Reshaping a nanobody against a Deinococcus DUF2171 protein

The starting design was a nanobody of 119 residues with no settled place on its target, a DUF2171 domain-containing protein from Deinococcus. The target sequence used here may be just one domain of that protein.

Target: MSNQEMRAMEQTLGTELRAKIVEHLPIKDLDGEHVGTVDRLEGDQIRLTKTEAMEGKDHSLKLSDVRSVDDLGVYLSKRQSELHF

Starting nanobody: QVKLQESGGGLVQPGESLTLSCAVSVRVSSLMFVGWYRQAPGKQREMVASITSTGLINYLDSVKGRFTVSRDNTKNTVKLQMNSLKPEDTAIYYCNALSREGRDHYDYWGQGTQVTVSS

Every structure was computed, and the effect of each substitution was inferred from the predicted interface rather than measured. Residues are numbered sequentially along each chain, not by an antibody scheme. Each variant was built on the best design so far, called the reference, and compared with it.

We begin in the binder's CDR2 with T52Q, where the threonine had no dependable partner. The predicted effect was negative. The longer glutamine left the nanobody's position just as uncertain, so there were no contacts to explain the decline.

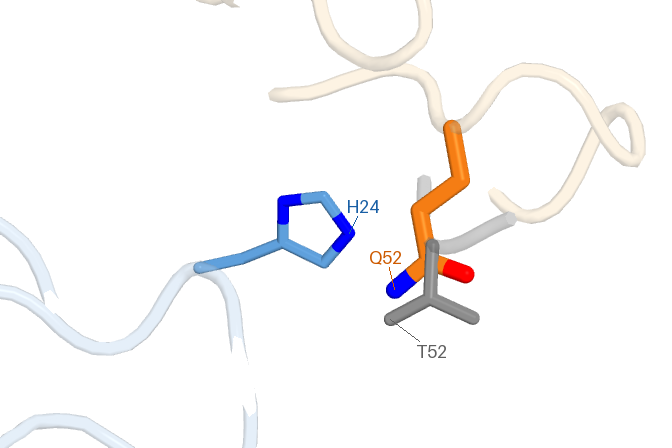
T52Q near target H24, with the old side chain in gray, the new one in orange and target residues in blue. The close-ups each come from a single predicted structure, whose polar contacts are dashed; the text follows the consensus of the predictions, so the two can differ.

R103Y exchanged a positive charge in CDR3, also without an established contact, for an aromatic ring. This too had a negative predicted effect. No reliable pose emerged, and the arginine stayed.

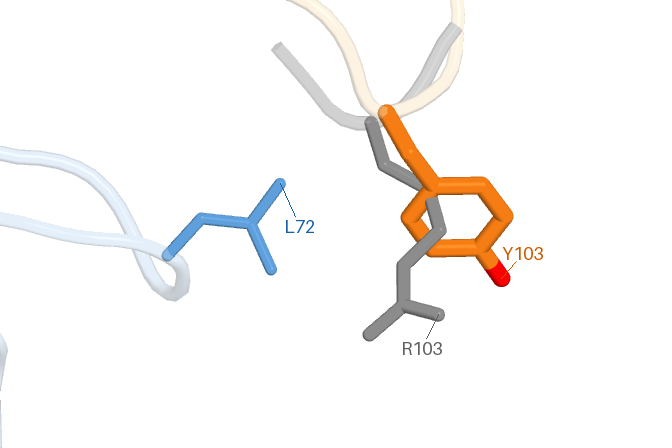
R103Y near target L72, with the old binder laid onto the new pose.

Y106F/D107E removed a hydroxyl and lengthened an acidic side chain, at two CDR3 positions with no defined partners yet. The predicted effect was positive, and the pair became the reference. The nanobody now had a clear pose. Its F106 lay against target K50, while its E107 hydrogen-bonded to target T37 and T49, rested on T37 and made a backbone-to-backbone hydrogen bond with K50. Glutamate's extra reach may have brought the two threonine hydroxyls within range, though neither substitution was tested alone.

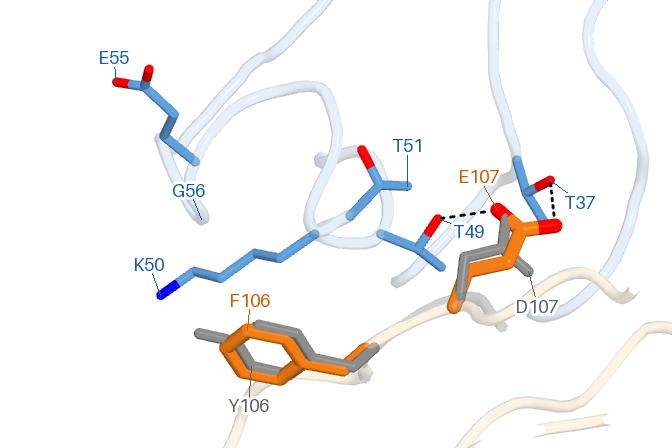
Y106F/D107E with target T37, T49, K50, T51, E55 and G56.

F106W then enlarged the ring that lay against target K50. Its predicted effect was positive, and tryptophan was carried forward. The indole covered K50, T51, E52 and G56 of the target, suggesting that this loop offered more surface than a single six-membered ring could use.

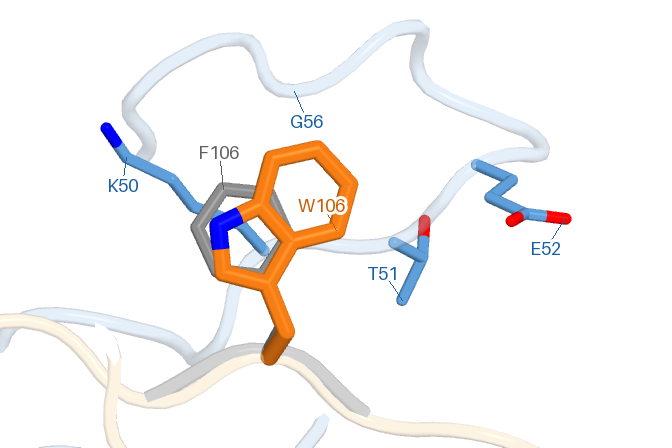
F106W with target K50, T51, E52 and G56.

Next came D104S/Y108G in CDR3. The binder's D104 formed salt bridges with target R40 and K50 and leaned on K50, while sitting near the like charges of target D39 and D58. Its Y108 only grazed target E52. The predicted effect was strongly negative, and the pose was no longer reliable. Losing both salt bridges was a plausible cause, but glycine may also have loosened the end of the loop.

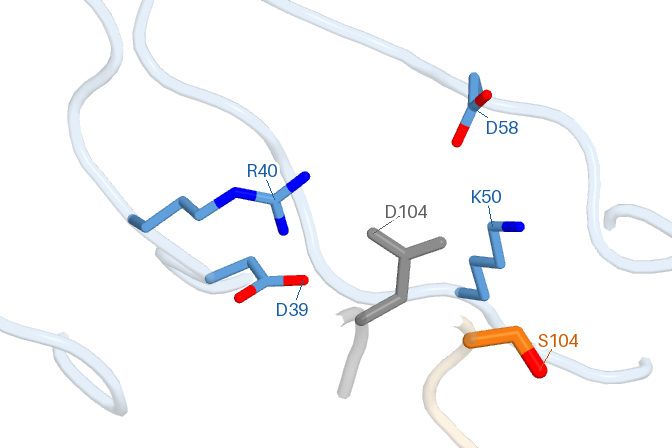
D104S with target D39, R40, K50 and D58, the variant laid onto the earlier pose.

N58S/W106D changed a CDR2 asparagine with no consistent contact, together with the tryptophan covering the target's K50 loop. Here the predicted effect was negative. Binder S58 found no partner, and D106 scarcely reached K50. Binder H105 gained a hydrogen bond to target E23, E107 met target T51, and D104 was no longer close to target D58. These gains apparently could not replace the broad indole contact.

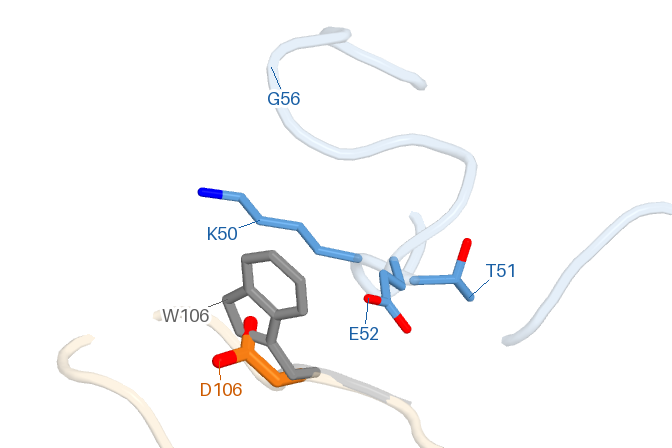
W106D with target K50, T51, E52 and G56.

In CDR1, F33S shortened a side chain that rested on target H24. The predicted effect came out negative. Serine only brushed the histidine, and the surrounding contacts shifted. Binder M47, T52 and L98 picked up target L72, H24 and T37 respectively, while binder R45 and E107 lost their packing on target H34 and T37. Thinner cover of H24 from position 33 may have contributed.

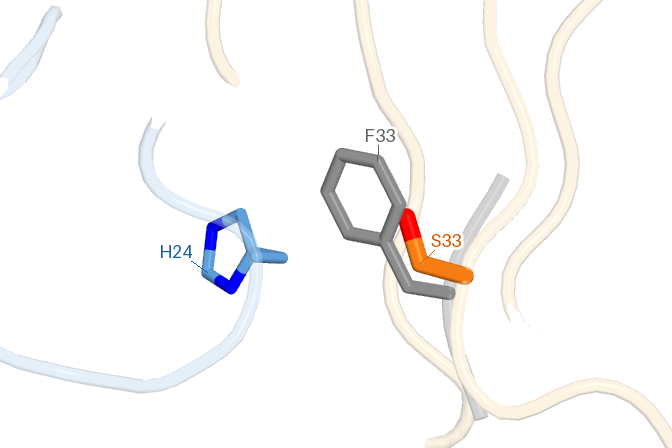
F33S with target H24.

D104T/Y108R returned to the aspartate bridging target R40 and K50 and the tyrosine skimming target E52. The result was a large negative predicted effect, with no trustworthy pose. Arginine might have seemed a natural partner for E52, but nothing suggested that it made up for the missing acid.

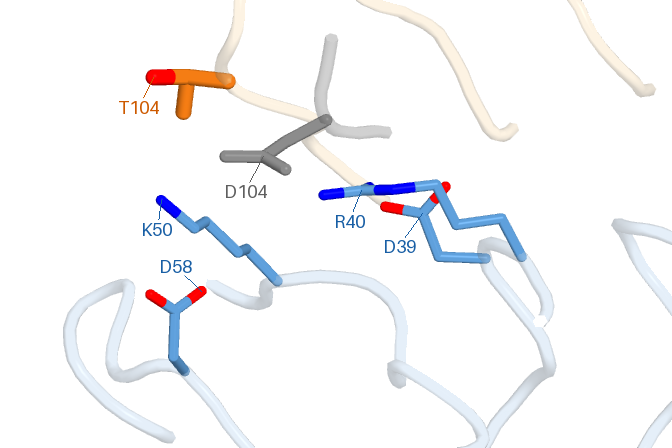
D104T with target D39, R40, K50 and D58, the variant laid onto the earlier pose.

F33Y/D104S added a hydroxyl to the ring on target H24 and removed the charge facing target R40 and K50. The predicted effect was again strongly negative, and the nanobody lost its defined position. Serine at 104 had now appeared in two such variants, which pointed toward the salt bridges without isolating them.

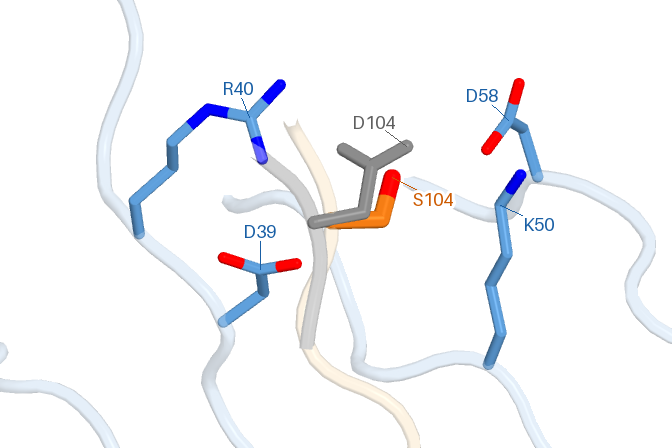
D104S with target D39, R40, K50 and D58.

D104T by itself changed only that doubly bridged aspartate. Its predicted effect was negative. Threonine still lay against target K50 but formed neither salt bridge, so attraction to R40 and K50 seemed to outweigh repulsion from the target's nearby acids. The steeper decline with D104T/Y108R implied that Y108R had added a cost of its own.

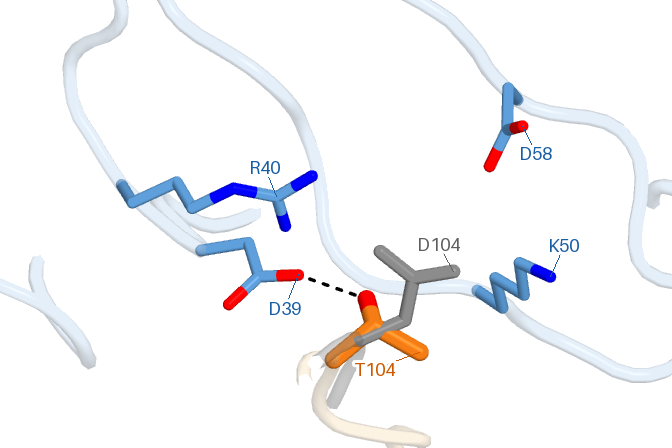
D104T with target D39, R40, K50 and D58.

F33Y was also tried alone, on the ring that met target H24. For this variant the predicted effect was negative. Tyrosine kept that contact, but binder R103 lost a backbone hydrogen bond to target R40, and the contacts did not reveal how the two were linked. Since F33Y/D104S had fared much worse, D104S evidently carried its own penalty there.

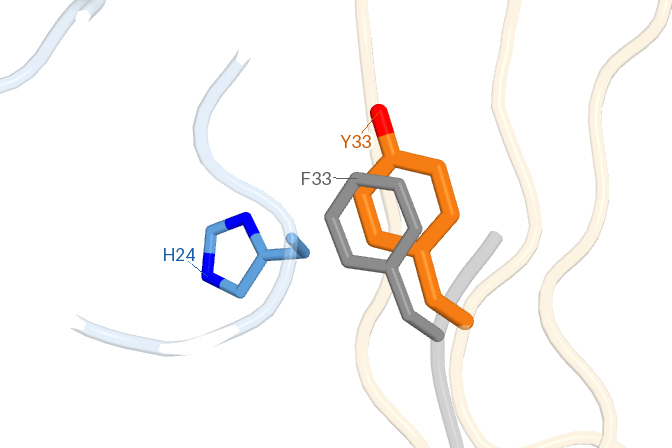
F33Y with target H24.

E107Y replaced the glutamate that hydrogen-bonded to target T37 and T49 and paired its backbone with K50. The predicted effect was sharply negative, leaving no dependable pose. A bulky ring probably could not reproduce the carboxylate's hydrogen bonds, and may have disturbed the backbone pairing as well.

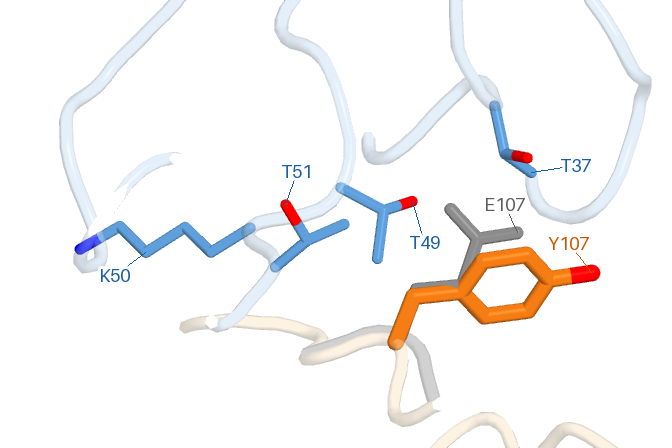
E107Y with target T37, T49, K50 and T51.

F33D/L98S/W106L/E107I altered four contacting residues at once. On the target, F33 had touched H24, L98 of CDR3 had touched H24 and T49, W106 had covered the K50 loop, and E107 had held the two threonines. Together they had a strongly negative predicted effect. The pose became uncertain, and with so much packing and hydrogen bonding changed, no single substitution could be blamed.

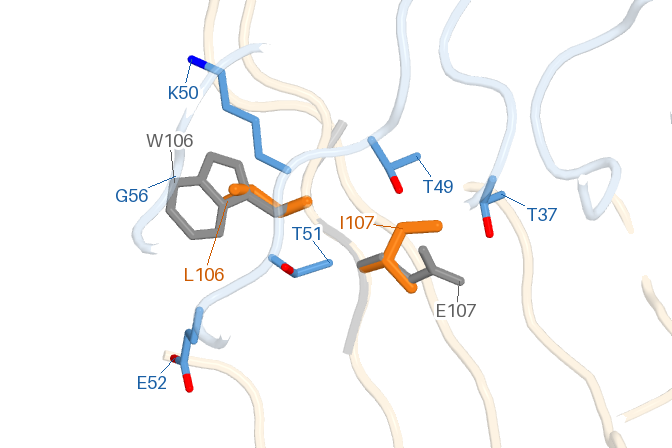
W106L/E107I with target T37, T49, K50, T51, E52 and G56, the variant laid onto the earlier pose.

N58I put a branched hydrophobic side chain at the CDR2 position where asparagine had no lasting contact. The predicted effect was positive, making this the new reference. Isoleucine lightly touched target H24, D71 and L72. Binder T52 also settled against H24, and binder S53 and H105 hydrogen-bonded to target E23, although R45 lost target H34. The benefit may have come as much from this reseating as from the isoleucine's own contacts.

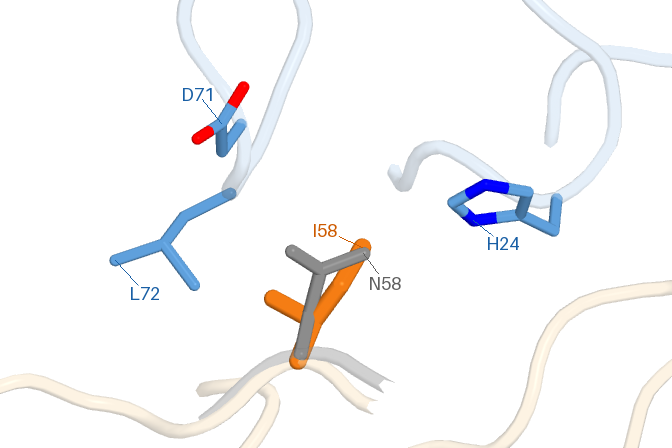
N58I with target H24, D71 and L72.

F33N/S50N replaced the phenylalanine on target H24 and a CDR2 serine with no regular partner. A positive predicted effect followed, and both were kept. The two asparagines each lay against H24, and framework M47 reached target L72, while binder H105 gave up its hydrogen bond to target E23. Position 33 therefore did not have to be aromatic. Two mid-sized polar side chains may have suited the histidine better than one ring, though their contributions were not separated.

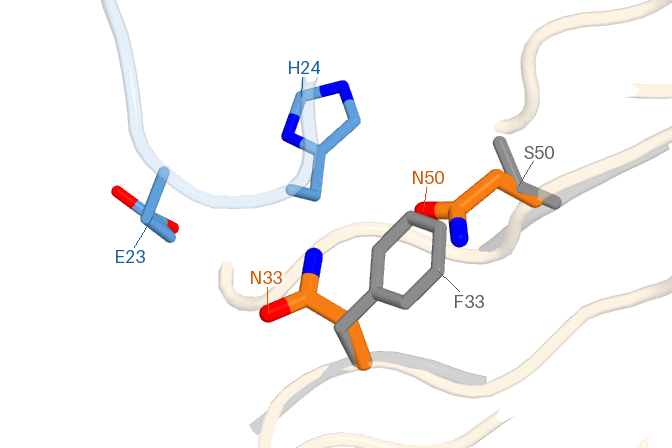
F33N/S50N with target E23 and H24.

T52S/I57T/S99R/E101S spanned CDR2 and CDR3. Of the four original residues, only T52 consistently touched the target, at H24. The predicted effect was positive, and all four joined the reference. None of the new side chains made a persistent contact. Instead, binder I58, H105 and Y108 settled against target D71, E23 and E52 respectively, while S53 lost its bond to E23 and L98 its contact with T49. The gain was presumably indirect, perhaps through loop shape or overall charge.

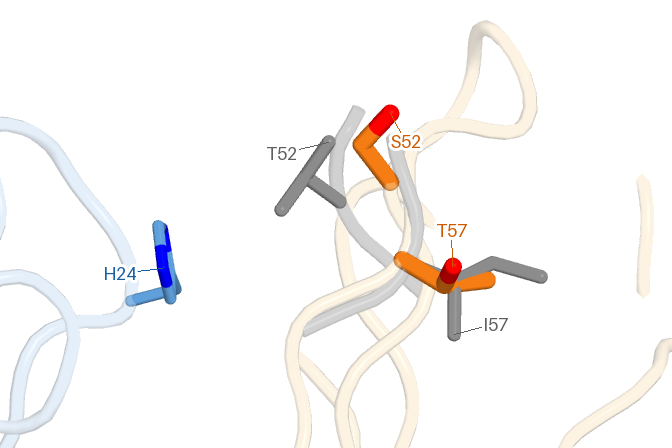
T52S/I57T with target H24.

S53K placed a long, positive side chain in CDR2, where the serine no longer had a steady partner. The predicted effect was essentially neutral, and the reference stood. Lysine found no partner either, consistent with a position that now lay outside the interface.

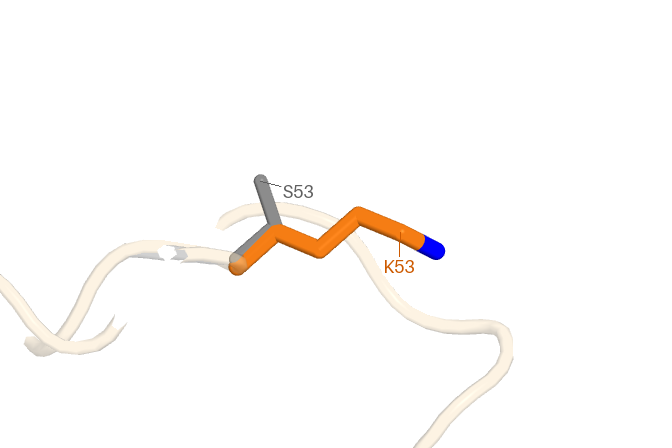
S53K, with no target residue close enough to be drawn.

L98P changed the CDR3 leucine resting on target H24. Its predicted effect was heavily negative, and no reliable pose remained. Proline shortens the side chain, removes a backbone hydrogen-bond donor and restricts the chain, so it may have distorted the base of CDR3 as well as uncovering the histidine.

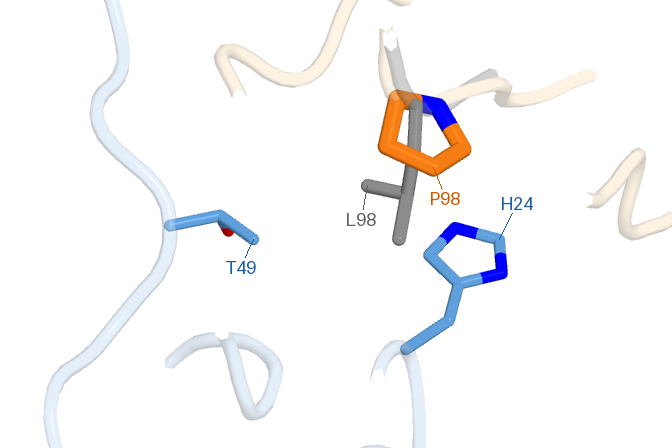
L98P with target H24 and T49.

D104N/Y108H replaced the aspartate bridging target R40 and K50 with its neutral amide, and the tyrosine now resting on target E52 with a smaller ring. The predicted effect was negative. Binder N104 hydrogen-bonded to R40 and still lay against K50, but the salt bridges were gone, and H108 made no steady contact. Either loss could have mattered, although the result agreed with the earlier preference for charge at 104.

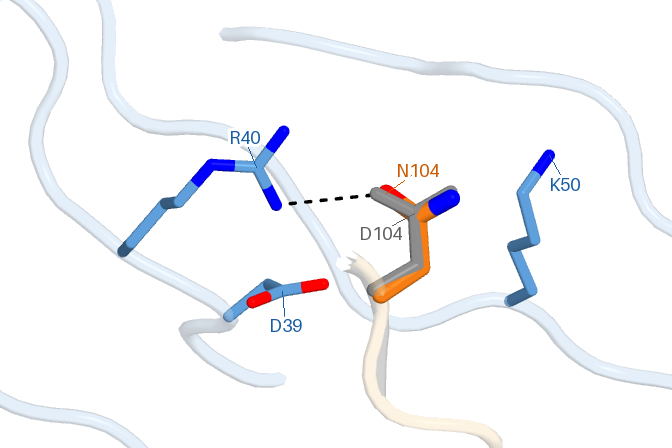
D104N with target D39, R40 and K50.

The best design overall was thus the reference reached with T52S/I57T/S99R/E101S, which also carried F33N, S50N, N58I, Y106W and D107E. Its predicted interface was well defined and far better than that of the start.

Final nanobody: QVKLQESGGGLVQPGESLTLSCAVSVRVSSLMNVGWYRQAPGKQREMVANISSTGLTIYLDSVKGRFTVSRDNTKNTVKLQMNSLKPEDTAIYYCNALRRSGRDHWEYWGQGTQVTVSS

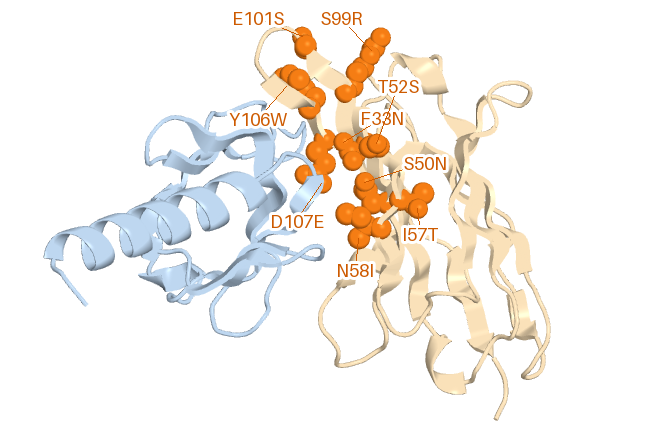
The final complex, with the target in pale blue, the binder in pale orange and side chains that differ from the start as orange spheres.

For this target, the predictions favored an interface carried by binder positions 103 to 108. They favored aspartate at 104 between target R40 and K50, a broad tryptophan at 106 across the K50 loop, and glutamate at 107 reaching T37 and T49. Around these, binder R103 formed a salt bridge with target E42, H105 hydrogen-bonded to target D39, and Y108 rested on target E52. The backbones of both 105 and 107 paired with target K50.

A second patch centered on target H24, where the predictions favored the asparagine pair at binder 33 and 50, leucine at 98, and isoleucine at 58 beside target D71. Binder framework residues Y37, Q44, R45 and M47, which were never varied, extended the contact over target P26, K28, G32, E33 and L72.

The predictions argued against neutralizing 104, shrinking 106, placing a bulky ring at 107, putting proline at 98 or arginine at 108, and using serine or tyrosine at 33. Whether any of these designs really binds remains unknown.